# Reshaping a minibinder for a chitin-binding domain protein

A lone methionine lay among the leucines of a largely helical site, with lysines and acidic residues to either side. The site belonged to the target, a chitin-binding type-3 domain-containing protein from Erysipelotrichaceae, and facing it was an 81-residue minibinder.

Target sequence: MKIYVGLDEARNVSALSTFATEFTKIELENEAVETLTDLDGFYISGDKLMYSKELSDSKKLARKELEDKKKAEEMLDNLKTKELLDNLSDENAVLVMALFPAWKTKTKYKVGDRVRYEDNLYKTIQEHDSQDNWTPDQVPALFEKLAKGDE

Starting binder: SFFFEALKAYVQILGLGFNSPEEEKKYIEKAKKSLFELVKFLRERGFDTEPSEEEKEELKRILRDFGVDVKELEKILKELQ

Backbone model:
């Protein structure tokens, strides 16, 4: 049976089609049972589309582990009690800076938002979307340093 | 680990100055409930719940910095068992 295969940028099988498209045309092994619905098990070996249940199980396990880590991060964020942190004075916020989020690029910051960067706590003084080169220590127009790393 | 980060967060909350005893009780009770839920999730999903020696030393430093009695940490660890 002739099957056309779509790949993602990481070369994982992301689509199967019986119609010619921009997909790579690959001959399917005859003994691939229930494989058309389980994309995680397909891989390309030479000119052939192969199926491995072990590969499928491994990818599903990895995905579940990633989902569990994401959930744990959300529960940890809830524990930190955002409302409480937002109401801390700057002096008290410095004392617990480890509870505040680390600075991230491509993130929207509102006036008053406090973030950690390289052992210091910074407070946003101008609303902006952060960029790779706009680390808090390099943009004093956007962030006020609240904690001194060492002096 | 998530377990160590959760313990660290709880200890820091214990050391916070609150405006009133009622506010303090409210936030500590919420934090304790969230801690128990997170630890239960971590155990059910097989996450590591044994802090490394480096993490243990950091936790001791945090106790000192926030003025939290080690007995409060021992109490919550016992309750989490």
């Amino acid at each position: 049976m002739k099957i056309y295969v779509g790949l993602d940028e990481a070369r994982n099988v992301s689509a199967l089609s019986t119609f010619a498209t921009e997909f790579t045309k690959i001959e399917l092994e005859n003994e691939a049972v229930e494989t058309l619905t389980d994309l995680d098990g397909f891989y390309i070996s030479g000119d052939k589309l192969m199926y491995s249940k072990e590969l499928s199980d491994s990818k599903k396990l990895a995905r579940k582990e990633l989902e569990d880590k994401k959930k744990a991060e959300e529960m940890l964020d809830n524990l930190k009690t955002k409302e409480l942190l937002d109401n801390l004075s700057d002096e008290n916020a410095v004392l617990v800076m480890a509870l505040f989020p680390a600075w991230k690029t491509k993130t929207k910051y509102k006036v008053g938002d406090r973030v950690r960067y390289e052992d210091n706590l910074y407070k946003t003084i101008q609303e902006h979307d952060s960029q790779d080169n706009w680390t808090p220590d390099q943009v004093p127009a956007l962030f006020e340093k609240l904690a001194k790393g060492d002096e | 680990s998530f377990f160590f980060e959760a313990l660290k967060a709880y200890v820091q909350i214990l050391g916070l100055g609150f405006n009133s005893p009622e506010e303090e009780k409210k936030y500590i009770e919420k934090a304790k409930k969230s801690l128990f839920e997170l630890v239960k999730f971590l155990r059910e999903r097989g996450f590591d719940t044994e802090p490394s020696e480096e993490e243990k030393e950091e936790l001791k430093r945090i106790l000192r910095d926030f003025g939290v009695d080690v007995k409060e940490l021992e109490k919550i660890l016992k309750e989490l068992q």

All structures and effects on binding described here were computed, and none was measured in a laboratory.

At the start, the binder's second helix laid S34, L35, L38, F41 and R45 along the target stretch from D68 to L79. Its first helix ran from F2, beside target K69, A72 and E73, to L16, beside target L84, L88 and V96. Each trial made replacements in the running best, initially this starting design, and only improvements were carried forward.

Trial 1. The R45→Y variant was predicted to bind far more weakly than the running best. On the binder's second helix, the arginine had formed a salt bridge with target D68, despite the like charge of target K64 nearby. With tyrosine, the binder could not be placed reliably on the target. A neutral ring cannot supply that charge pairing, which probably outweighed any repulsion from the lysine.

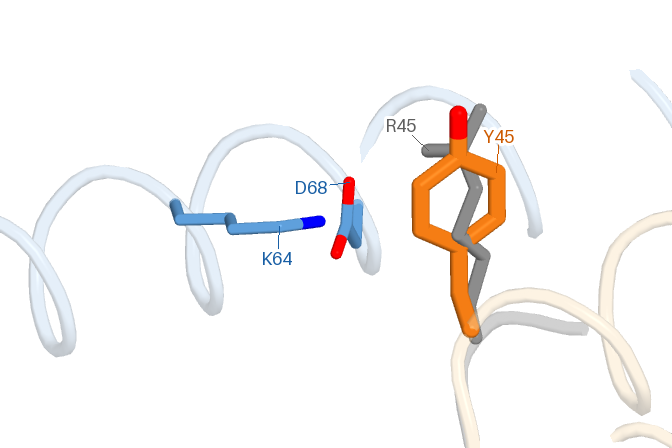
R45→Y beside target K64 and D68, with the old side chain in gray, the new one in orange and target residues in blue. Each close-up shows one of several predicted models, with close polar atoms joined by dashes; a bond that most other predictions lack is treated as absent in the text.

Trial 2. A9→R + L16→F left the binder's modelled hold about as it was. In the first helix, A9 had touched target L79. Arginine extended that contact to target L76 and T81, hydrogen-bonded to the backbone of L76 and L79, and formed a salt bridge with D77. Farther along, F16 kept target L84 and L88 but lost V96. Gains and losses may have cancelled, or the new polar bonds may only have repaid the cost of shedding water.

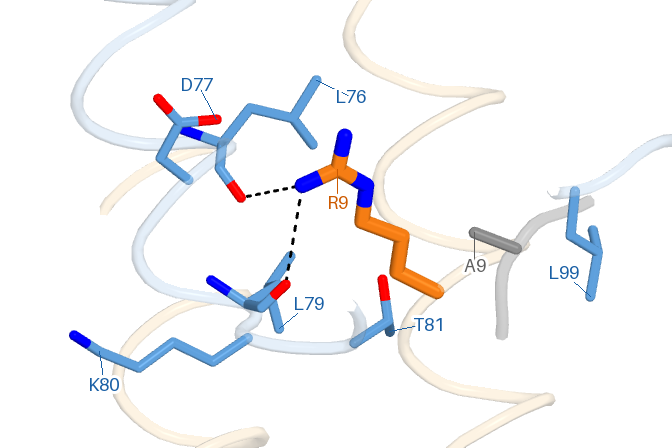
A9→R with target L76, D77, L79, K80, T81 and L99.

Trial 3. Once F41→E was made, the binder was expected to grip more loosely than the running best. From the second helix, the phenylalanine had covered target D68, K71, A72 and M75, whereas the variant yielded no dependable complex. Glutamate removed a broad nonpolar surface and would have brought a negative charge near target D68, and either could explain the loss.

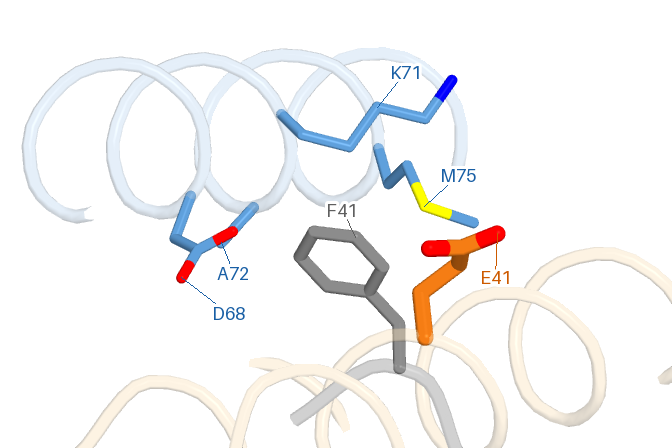
F41→E with target D68, K71, A72 and M75.

Trial 4. Between the running best and the F47→N + F66→Y variant, the better predicted binder was the running best. Binder F47, in a loop, had rested against target D68 and K69, while F66, in the third helix, met target V96. The variant's position on the target was uncertain. Losing the loop's ring or adding a hydroxyl near a nonpolar patch might have hurt, but the pair did not separate those effects.

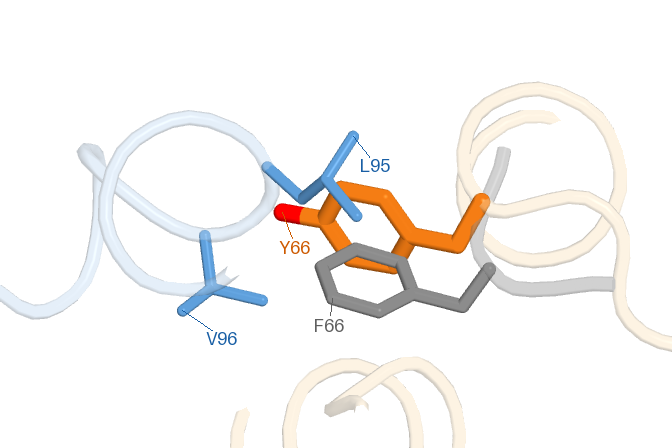
F66→Y near target L95 and V96.

Trial 5. For Q12→I + A31→W, computed binding was on par with that of the running best. In the second helix, A31 had only grazed target L79, while tryptophan leaned on it and hydrogen-bonded to its backbone. In the first helix, isoleucine gave up glutamine's contact with target L99 and found no lasting substitute. Binder A9 and L16 also lost target L79 and L84, respectively, suggesting that contacts were traded without net benefit.

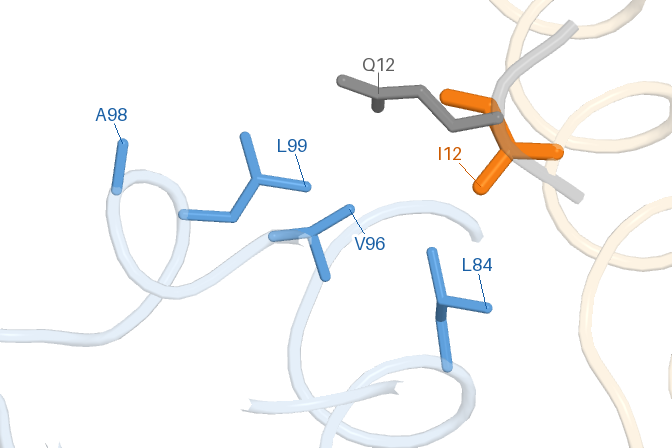
Q12→I with target L84, V96, A98 and L99.

Trial 6. F2→L + F47→H loosened the predicted hold relative to the running best. The two phenylalanines had shared one end of the site, F2 against target K69, A72 and E73, and F47 against target D68 and K69. No trustworthy bound arrangement emerged afterward. Smaller side chains may have covered this stretch less well, though neither replacement could be blamed alone.

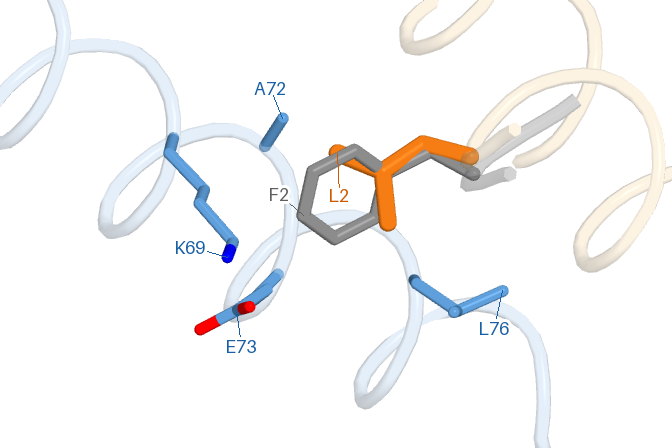
F2→L with target K69, A72, E73 and L76.

Trial 7. With Q12→L + F36→I in place, the binder was predicted to grip far more tightly, and this variant became the running best. Where glutamine had reached only target L99, leucine lay against both V96 and L99, a natural match for a nonpolar side chain. Elsewhere, binder K26 gained a salt bridge to target E83, and binder F66 left target V96. Position 36, in the second helix, had no persistent target contact before or after. Leucine offered the more visible explanation, but I36 could have contributed through the binder's own fold.

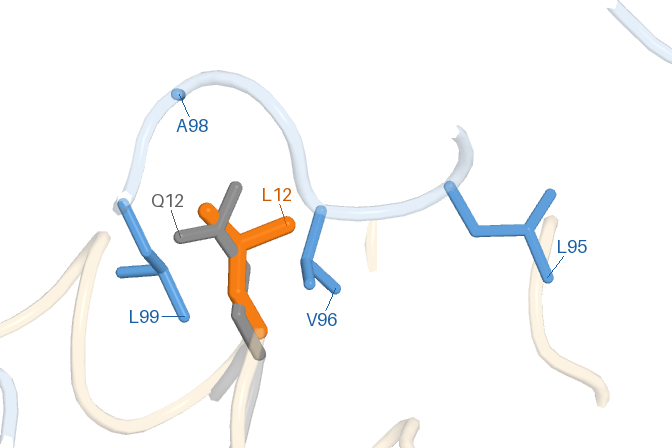
Q12→L with target L95, V96, A98 and L99.

Trial 8. Of the running best and its Y27→A variant, the running best was the better binder in the prediction. The tyrosine had reached from the second helix to target L84. Alanine made no sustained contact, and the salt bridge between binder K26 and target E83 disappeared too. A methyl group was probably too short to span the gap.

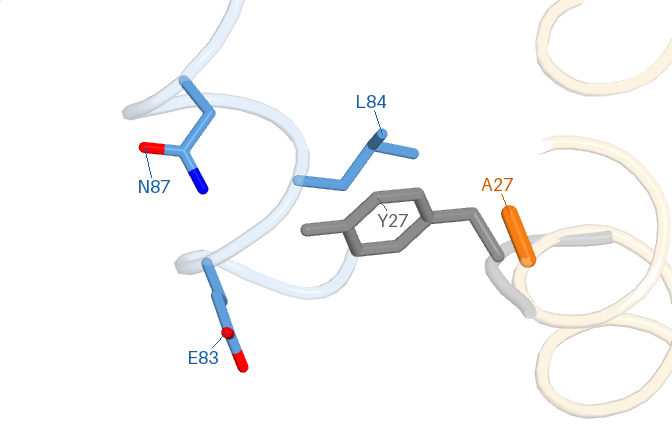
Y27→A with target E83, L84 and N87.

Trial 9. Binding of the L38→I + F66→W variant was computed to be far weaker than that of the running best. L38 had nestled among target A72, M75 and L76 from the second helix, and F66 by now lay against target L95. The variant had no convincing placement. Isoleucine branches closer to the backbone than leucine, and tryptophan is bulkier than phenylalanine, so either might have spoiled a close fit.

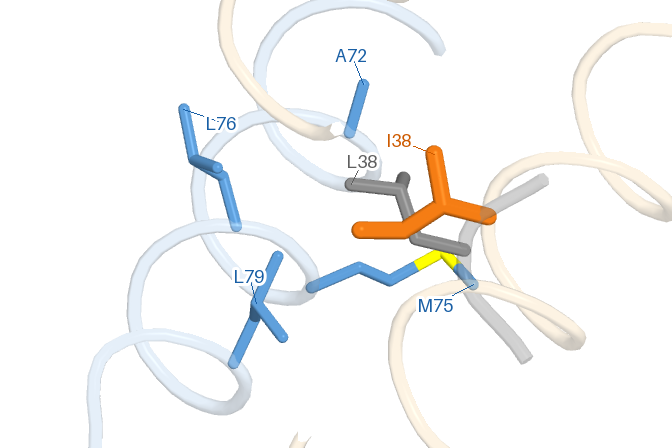
L38→I with target A72, M75, L76 and L79.

Trial 10. A6→L left the expected hold far looser than that of the running best. This first-helix alanine had only brushed target L76 and L79, and with leucine the complex could no longer be modelled with confidence. Although leucine suited those neighbours chemically, there was probably too little room for it. A light contact need not mean an empty pocket.

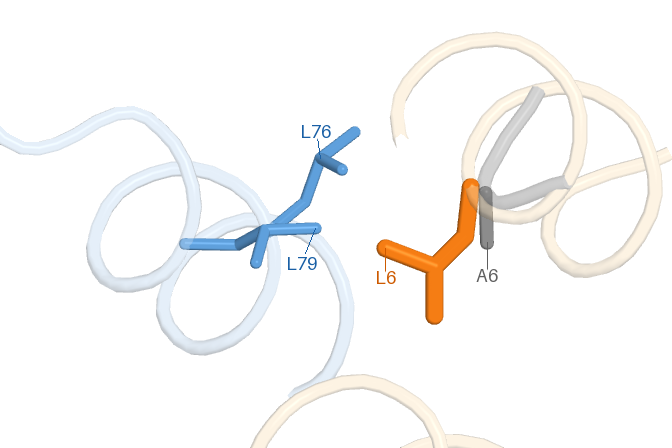
A6→L beside target L76 and L79.

Trial 11. After E37→V, the binder was predicted to grip more loosely than the running best. The second-helix glutamate had scarcely reached target M75, whereas valine made firmer contact with it, so the contacts did not explain the result. Valine's lower preference for helices was one possible cause.

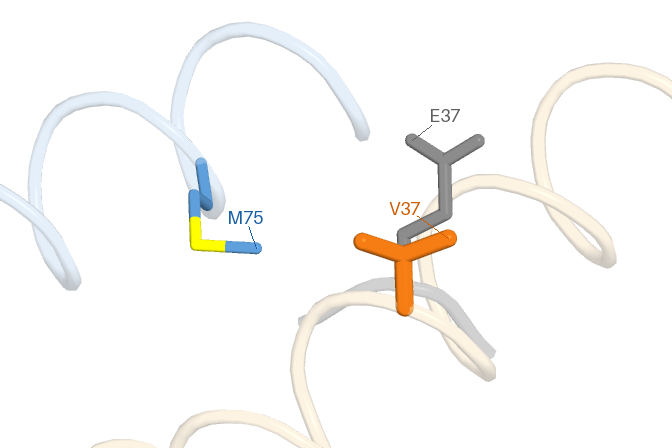
E37→V beside target M75.

Trial 12. Between the running best and the F2→H + F47→Y variant, neither was clearly the better predicted binder. Histidine preserved the contacts with target K69, A72 and E73. Tyrosine stayed against target D68 and added a hydrogen bond to it, but lost K69. These more polar rings seemed to be tolerated together, and the running best stayed unchanged.

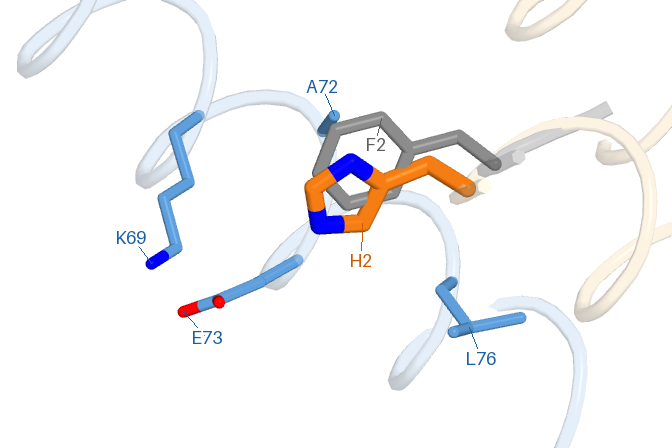
F2→H with target K69, A72, E73 and L76.

Trial 13. The G17→L variant showed stronger modelled binding than the running best and took its place. At the end of the first helix, glycine had made a backbone hydrogen bond to target N92. Leucine instead settled against target L84, which binder F18 relinquished, while binder L16 gained contact with N92. Better nonpolar coverage or a steadier helix could account for the gain. The salt bridge from binder K26 to target E83 was lost, suggesting that it was dispensable.

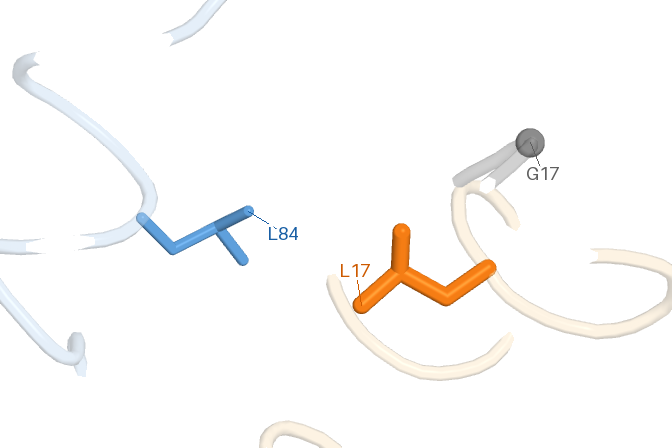
G17→L beside target L84, with the old binder overlaid on the new pose.

Trial 14. A6→W made the computed hold far looser than that of the running best. Alanine's glancing contact with target L76 and L79 gave way to a binder with no well-defined position. Together with the leucine result, this suggested that the first helix passed too close to the target here to accept bulk.

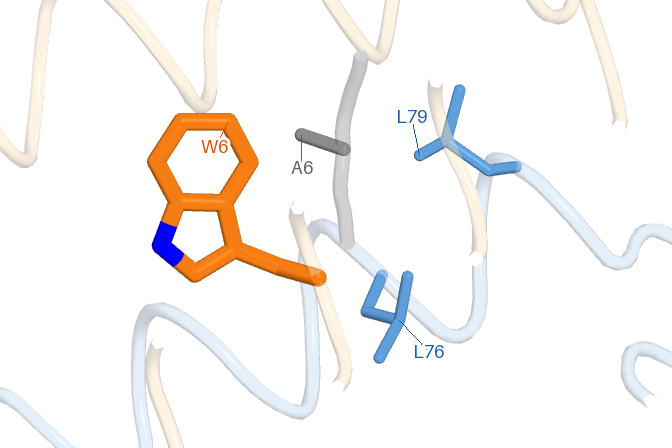
A6→W beside target L76 and L79.

Trial 15. Once F2→Y + A31→S was introduced, the binder was expected to grip more tightly, and both replacements joined the running best. Tyrosine retained the ring's contacts with target K69, A72 and E73 and added a hydrogen bond to E73. Serine, like alanine before it, only skimmed target L79 and T81. The new bond was a plausible source of the gain, although neither replacement was tested alone.

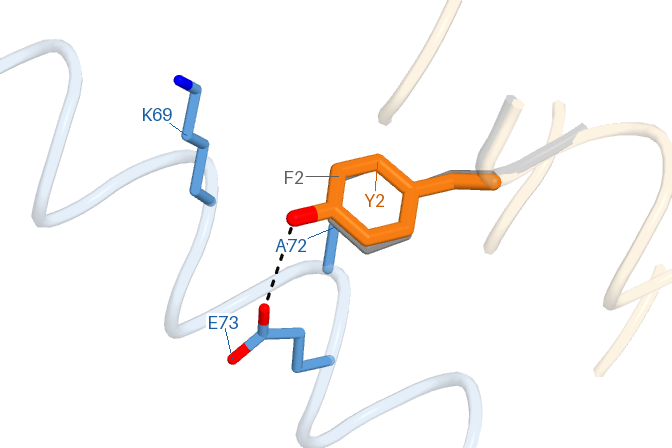
F2→Y with target K69, A72 and E73.

Trial 16. Of the running best and the Y2→W + Y10→F variant, the better predicted binder was the running best, by a wide margin. Tryptophan kept only target A72, losing K69, E73 and the hydrogen bond. Also in the first helix, position 10 lost its faint touch on target L79. Binder E5 came away from target L76, and binder I13 from target K80 and L99, hinting that the pair had disturbed how the whole helix sat.

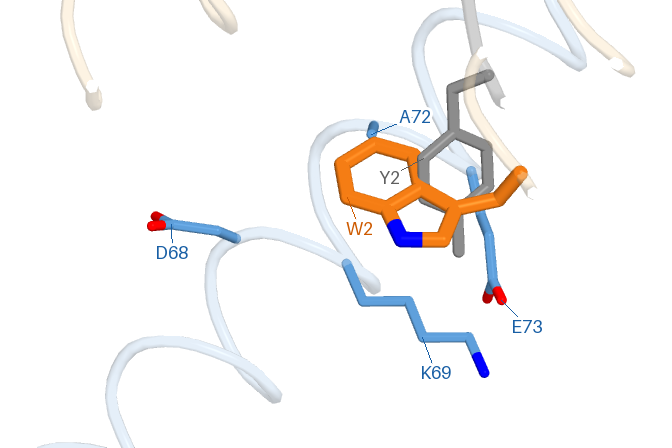
Y2→W with target D68, K69, A72 and E73.

Trial 17. Predicted binding of the E37→Q variant was level with that of the running best, so it was not kept. Glutamine, like glutamate, made only marginal contact with target M75. The charge therefore seemed to matter little, and valine's earlier cost more likely came from its shape or nonpolar character.

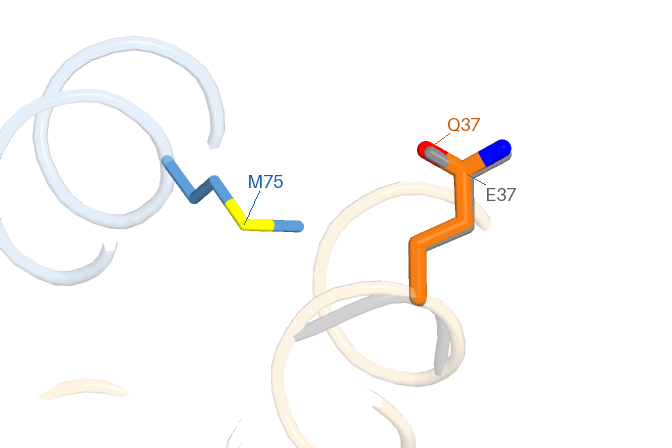
E37→Q beside target M75.

Trial 18. L12→N + L17→F left the modelled hold far looser than that of the running best. Both positions kept their partners, N12 against target V96 and L99, and F17 against target L84. However, binder E5 lost target L76, and binder Y27 lost the contact and hydrogen bond it had by then made with target E83. A polar amide may have been costly against nonpolar side chains, or the larger ring may have shifted the binder.

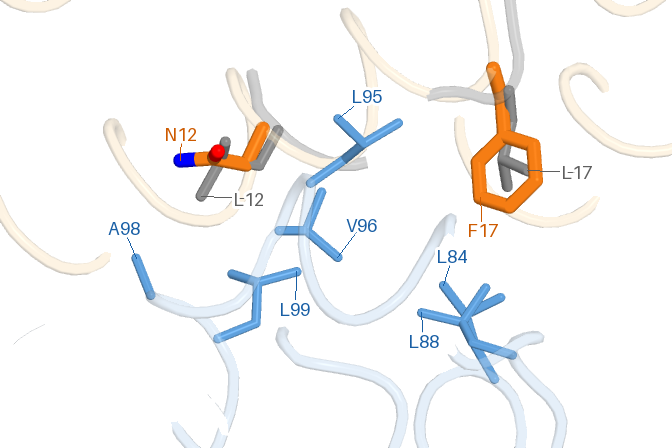
L12→N + L17→F with target L84, L88, L95, V96, A98 and L99.

The overall best was the design from trial 15, predicted to bind far better than the start. It carried F2→Y + Q12→L + G17→L + A31→S + F36→I.

Final binder: SYFFEALKAYVLILGLLFNSPEEEKKYIEKSKKSLIELVKFLRERGFDTEPSEEEKEELKRILRDFGVDVKELEKILKELQ

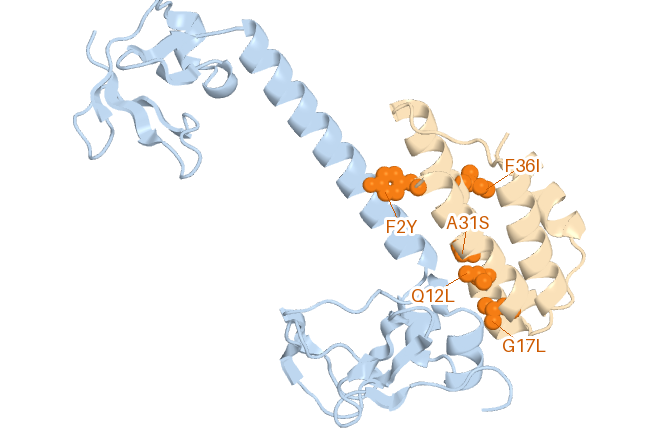
The final complex, with the target in pale blue, the binder in pale orange and side chains that differ from the start as orange spheres.

For this target, the predictions favored a closely fitted nonpolar face with a few polar partners. On the binder's first helix, that meant leucine at 17 against target L84 and, on evidence from paired replacements, leucine at 12 against target V96 and L99 and tyrosine at 2 bonding to target E73. On the second helix, they favored Y27 reaching target E83 and L84, the F41 ring over target A72 and M75, and the positive charge of R45 opposite target D68. Binder I13, L16, L35, L38, F47 and F66 filled out the nonpolar surface.

The predictions disfavored bulk at binder position 6, alanine at 27, valine at 37, an acid at 41 and trading the arginine at 45 for a neutral ring. Paired replacements also cast doubt on tryptophan at 2, asparagine at 12, phenylalanine at 17, isoleucine at 38, smaller polar residues at 47 and larger rings at 66. Extra contacts alone did not reliably improve predicted binding, which seemed to depend more on side chains that matched both the available space and the chemistry around it.